# Substitutions in a minibinder against shikimate kinase

The target was shikimate kinase from *Ruegeria pomeroyi*.

Target sequence: MSKIEHNSAKTIDGGAAALHKTVVMVGMMGAGKTAVGRALAQRLGVPFLDSDAEIESAANMSIPEIFERDGEAFFRDRESRVIARLLEGAPCVLSTGGGAFLAEANRRMISEHGVSVWLKADLTVLWNRVRHKDTRPLLRTADPRATLRALYEARVPLYSEADLCVISDGETSIEQMVDRVIAALATRKDVLELS

Starting binder: DDEDDEDLSPEERRARRRRYRRAMRIYRRAMRLFGDDPAMIMKVVEFAAEYVFDRVEDNPDNSDEFLDMLENKIDEFADEKEAERRR

All structures and effects described here came from computation, and none was measured experimentally.

## Helices 3 and 4

The first candidate combined p.Glu50Asp and p.Val52Leu. Binder Glu50 had formed a salt bridge with target Arg76 and touched target Gly99 and Leu102, while Val52 had no stable contact. Predicted binding was about unchanged, so the starting design remained the reference, the best so far. Asp50 paired with target Arg155 instead, possibly trading one salt bridge for an equivalent one. Leu52 also lacked a partner.

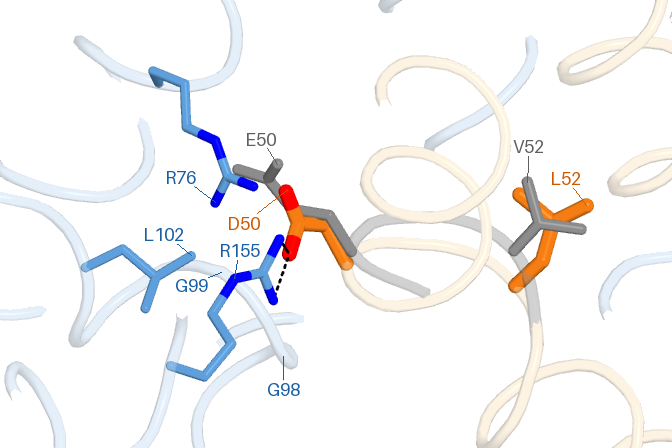
The p.Glu50Asp and p.Val52Leu sites, with old side chains in gray, new ones in orange, and target residues including Arg76, Gly99 and Arg155 in blue. Dashes in these pictures mark polar contacts in a single prediction; the description keeps to bonds found in a majority of the models.

Next came p.Glu71Asp, at a helix 4 position with no lasting target contact. Following this substitution, the modelled complex showed essentially unchanged binding, and the reference stayed. Asp71 found no partner either, which probably explains why shortening the acid mattered little.

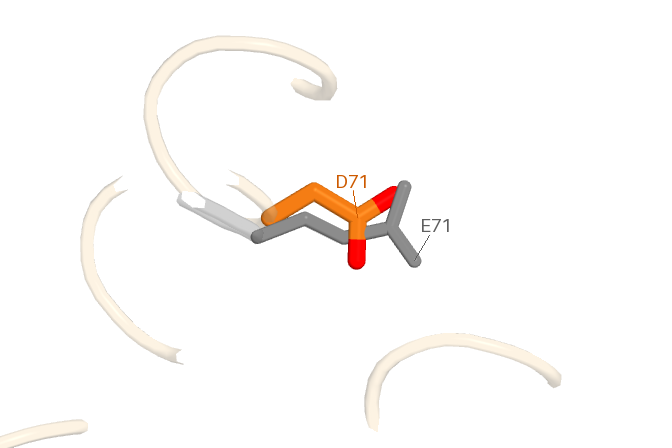
The p.Glu71Asp site, with no target residue near enough to draw.

The substitution p.Asp54His replaced a helix 3 aspartate that rested against target Met29. This variant was predicted to perform far worse than the reference and was dropped. It could not be placed reliably on the target, so its contacts are unknown. One possibility is that the rigid imidazole ring was too bulky for the site.

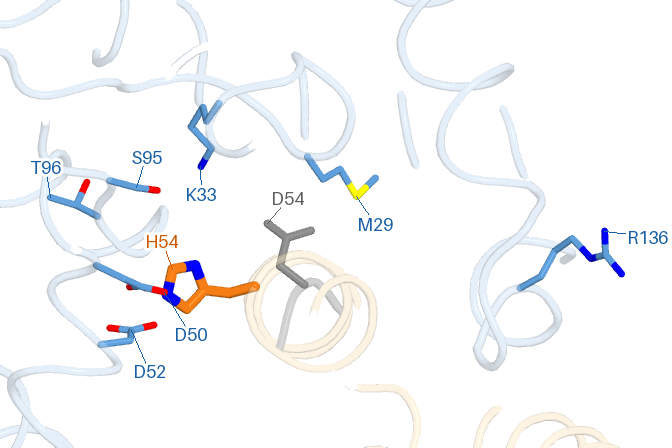
The p.Asp54His site with target residues including Met29, Lys33 and Arg136.

## Helices 2 and 3 and the target's arginines

Two changes were made to helix 2: p.Met24Glu and p.Tyr27Arg. Met24 had touched target Pro137, and Tyr27 had lain against target Arg140, hydrogen bonding to its backbone. The computed outcome was a slight improvement, and this candidate became the reference.

Glu24 formed a salt bridge with target Arg140. Arg27 kept the backbone hydrogen bond and added packing against target Pro137 and Leu138, though it put a positive charge beside that same arginine. The gains may have narrowly outweighed the repulsion, but neither substitution was tested alone.

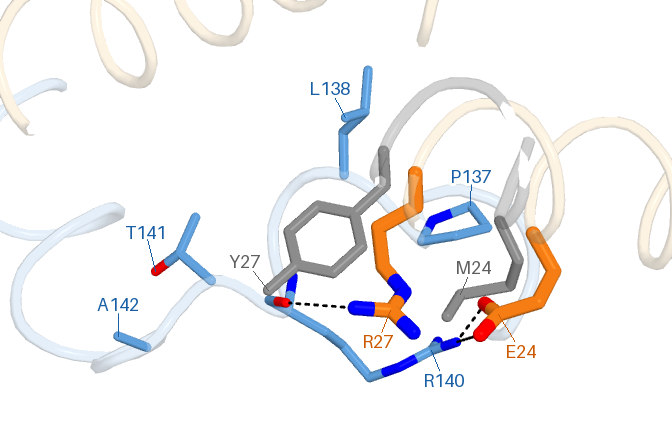
The p.Met24Glu and p.Tyr27Arg sites with target Pro137, Leu138 and Arg140.

Another candidate carried p.Asp1Asn, p.Tyr20Trp and p.Asp54Gln. In the reference, Asp1 had no steady partner, Tyr20 touched target Asp134 and Pro137 and hydrogen bonded to target Arg140, and Asp54 paired with target Arg136. Following these substitutions, predicted binding was about the same, and none was kept.

Asn1 remained unengaged, Trp20 retained only target Asp134, and Gln54 merely brushed target Thr34 and Arg136. A negative charge at binder position 54 therefore seemed dispensable, at least in this combination.

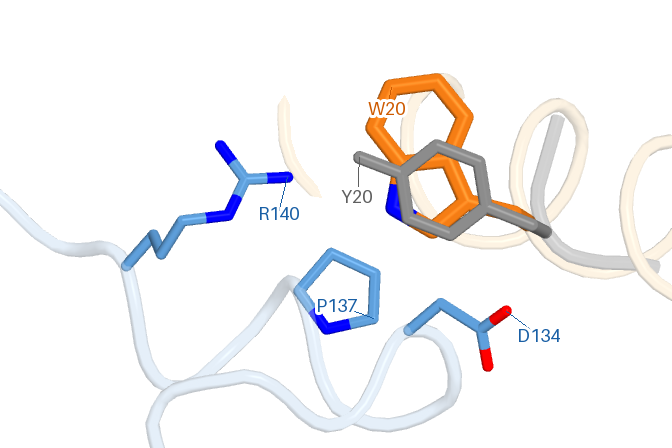
The p.Tyr20Trp site with target Asp134, Pro137 and Arg140.

With p.Glu50Thr, the binder exchanged a glutamate that touched target Gly99 and paired with target Arg76, close to the like charge of target Glu72. The variant was predicted to outperform the reference and replaced it.

Thr50 hydrogen bonded to target Arg155. A small, neutral hydroxyl side chain may suit this patch of mixed charges. Aspartate had reached the same arginine without a clear benefit, albeit alongside another substitution, so reaching it was probably not the whole explanation.

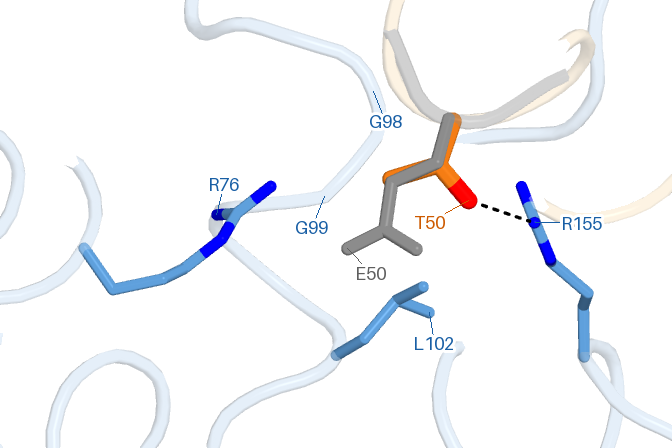
The p.Glu50Thr site with target Arg76, Gly99 and Arg155.

## Around target Pro137 and Leu138

Three changes were made together: p.Arg27Met, p.Ala30Trp and p.Glu46Tyr. Arg27 had contacted target Pro137, Leu138 and Arg140, Ala30 had grazed target Leu138, and Glu46 had leaned on target Leu151. The outcome was a decline in predicted binding, and the reference stood.

Met27 touched target Pro137, Arg140 and Thr141, Trp30 met target Leu138, and Tyr46 lay against target Leu151 and Ala154. Some packing was lost elsewhere, but the contacts neither explained the decline clearly nor singled out a substitution.

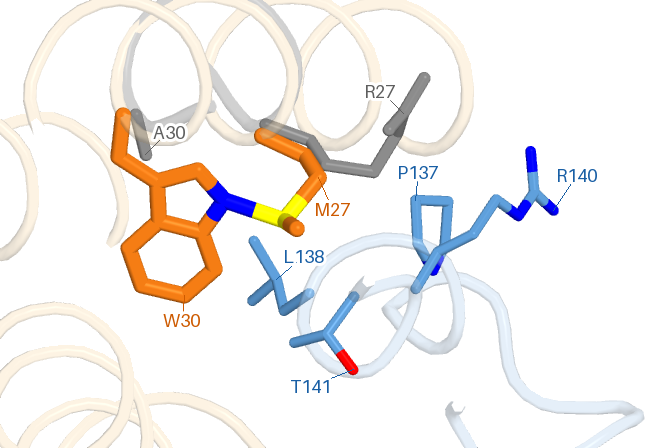
The p.Arg27Met and p.Ala30Trp sites with target Pro137, Leu138, Arg140 and Thr141.

The substitution p.Tyr20Phe removed the hydroxyl from a residue that touched target Asp134 and Pro137 and hydrogen bonded to target Arg140. Afterwards, the modelled complex bound about as well as before, and tyrosine was retained. Phe20 kept only the target Asp134 contact. Together with the tryptophan variant, this suggested that the hydrogen bond contributed little.

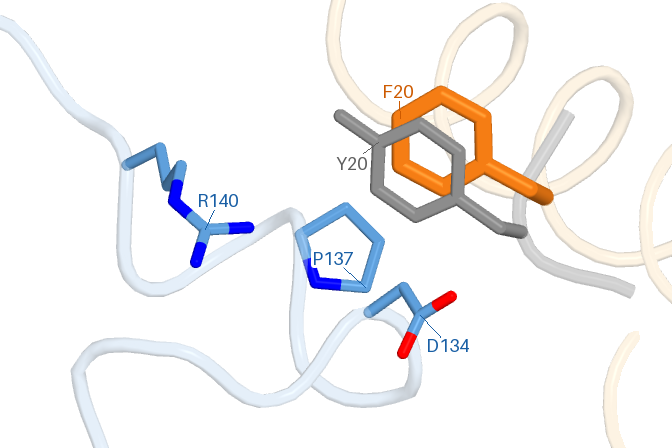
The p.Tyr20Phe site with target Asp134, Pro137 and Arg140.

In helix 3, p.Ala48Ile enlarged a residue that scarcely reached target Leu138. The variant was computed to be on par with the reference and was set aside. Ile48 did pack against that leucine, but binder Arg27 lost its contact with it, so packing may have been redistributed without a net gain.

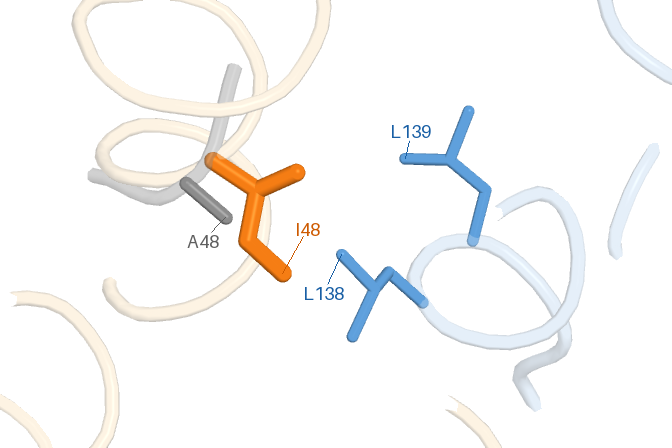
The p.Ala48Ile site with target Leu138 and Leu139.

## Helices 3 and 4 near target Met29, Thr135 and Arg155

The next changes were p.Asp54Thr and p.Glu57Gln. Both acids had formed salt bridges with target Arg136, and Glu57 had also hydrogen bonded to target Thr135. The predicted outcome was a large decline, and the pair was discarded.

No dependable binding arrangement emerged. Removing both acids may have left the arginine uncompensated, or branched threonine may have fitted poorly where flexible glutamine had been tolerated. The two effects could not be separated.

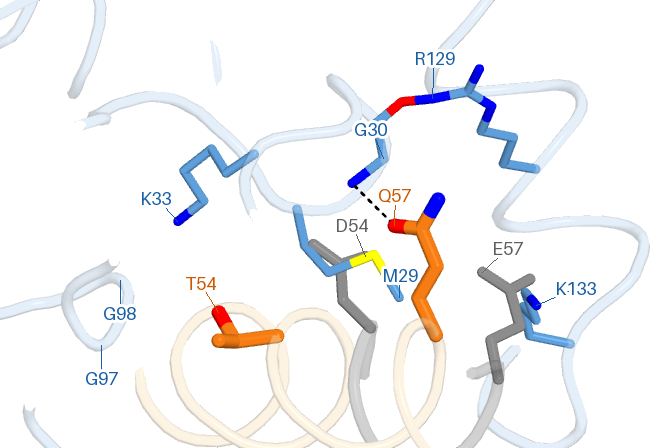
The p.Asp54Thr and p.Glu57Gln sites, with the old binder overlaid on the new pose, near target Met29, Lys33 and Lys133.

The substitution p.Ala49Asp put an acid where alanine had touched target Leu151. Following it, computed binding was roughly unchanged, and alanine stayed. Asp49 kept that contact, reached target Met29 and formed a salt bridge with target Arg155. The cost of stripping water from a carboxylate between nonpolar side chains may have cancelled the attraction.

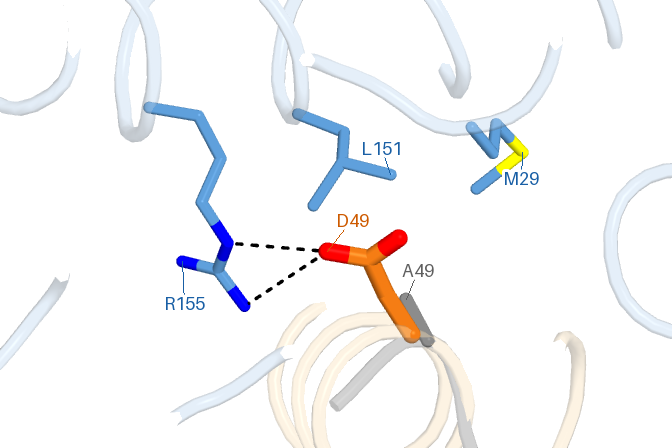
The p.Ala49Asp site with target Met29, Leu151 and Arg155.

With p.Phe53Val, a small branched side chain replaced a ring that contacted target Met29, Arg136, Leu138 and Leu139. The variant was predicted to roughly match the reference and was not adopted. Val53 touched target Thr135 and Leu139, suggesting that the position did not need an aromatic ring.

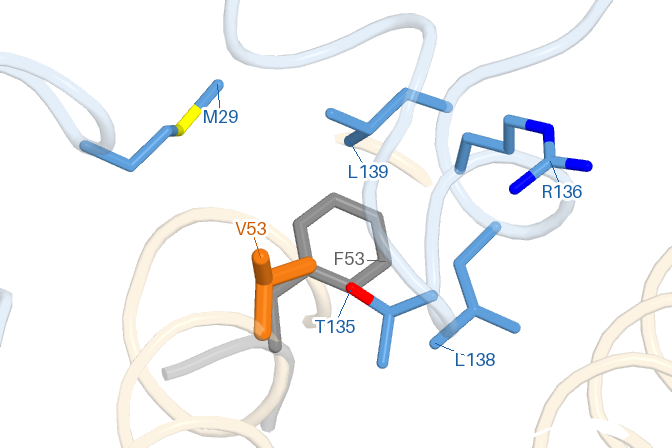
The p.Phe53Val site with target Met29, Thr135, Arg136, Leu138 and Leu139.

One candidate brought together p.Ala48Ile, p.Phe53Ile and p.Phe66Tyr. Ala48 had only skimmed target Leu138, Phe53 had sat among target Met29, Arg136, Leu138 and Leu139, and Phe66 had covered target Ile63 and Pro64. The outcome was a slight improvement in predicted binding, and all three entered the reference.

Ile48 packed against target Leu138, Ile53 against target Met29 and Lys133, and Tyr66 against target Pro64. Since p.Ala48Ile alone had been neutral, the gain presumably came from another substitution or from the combination.

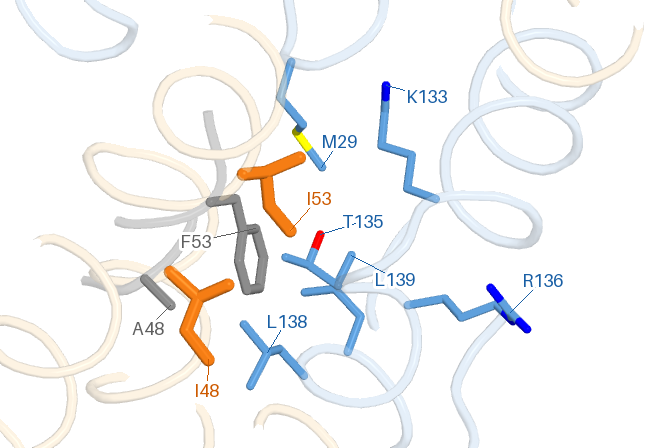
The p.Ala48Ile and p.Phe53Ile sites with target Met29, Lys133, Leu138 and Leu139.

The substitution p.Glu46Asp shortened an acid that touched target Leu151 and paired with target Arg155. The resulting complex showed about the same modelled binding, so glutamate remained. Asp46 lost the leucine contact but kept the salt bridge and added a backbone hydrogen bond with the same arginine, plausibly an even exchange.

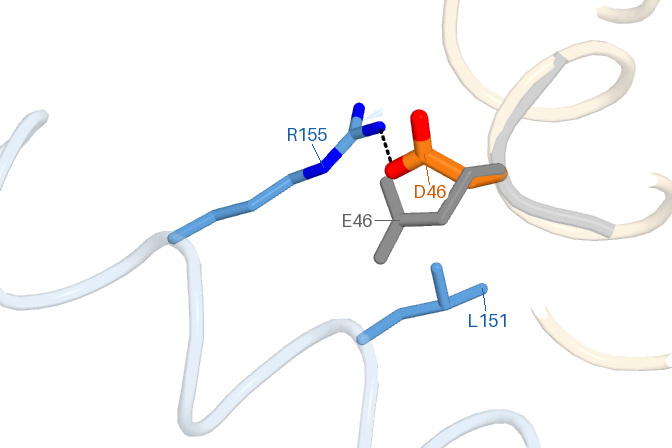
The p.Glu46Asp site with target Leu151 and Arg155.

In helix 4, p.Leu67Phe replaced a leucine in marginal contact with target Leu138. The variant was predicted to perform better than the reference and was carried forward. Binder Phe67 packed against target Thr135, so the larger ring may have filled space that leucine had left open.

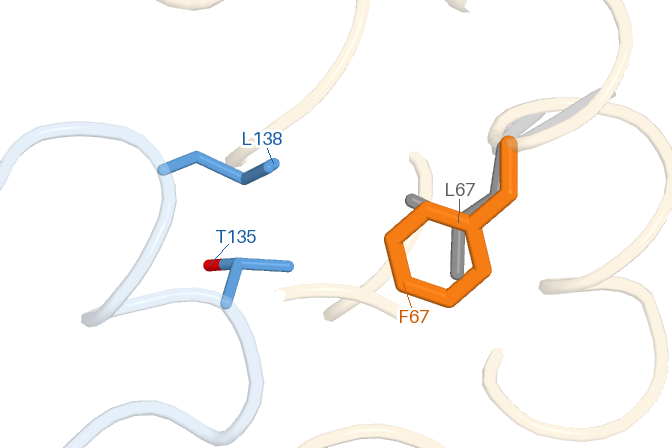
The p.Leu67Phe site with target Thr135 and Leu138.

## The whole interface

That last candidate was the best overall, with predicted binding far better than the start. It carried p.Met24Glu, p.Tyr27Arg, p.Ala48Ile, p.Glu50Thr, p.Phe53Ile, p.Phe66Tyr and p.Leu67Phe.

Final binder: DDEDDEDLSPEERRARRRRYRRAERIRRRAMRLFGDDPAMIMKVVEFIATYVIDRVEDNPDNSDEYFDMLENKIDEFADEKEAERRR

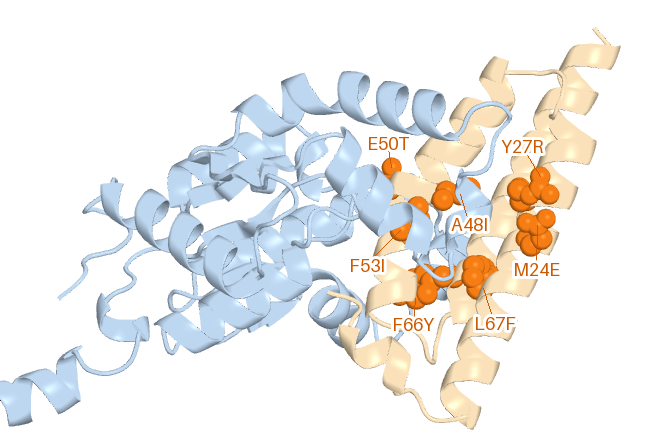
The final complex, with the target in pale blue, the binder in pale orange and side chains that differ from the start as orange spheres.

The predictions favored a nonpolar center, with binder Val45, Ile48, Ala49, Ile53 and Leu70 covering target Met29, Leu138, Leu139 and Leu151. The clearest individual preferences were a small, neutral threonine at binder position 50, facing target Arg155, and phenylalanine at position 67, against target Thr135.

Around this center, the models favored complementary charges. Binder Glu24 and Arg27 were slightly preferred as a pair near target Arg140, while binder Arg16 and Arg19 paired with target Asp134. Binder Tyr51 packed against target Phe67 and Phe75 and hydrogen bonded to target Glu72 and Arg76, though positions 16, 19 and 51 were never varied.

Binder Asp54 and Glu57, which paired with target Lys33 and Lys133 in the final model, looked safest left as acids. The predictions argued most strongly against histidine at 54 and against Thr54 combined with Gln57, and also disfavored the combination of Met27, Trp30 and Tyr46.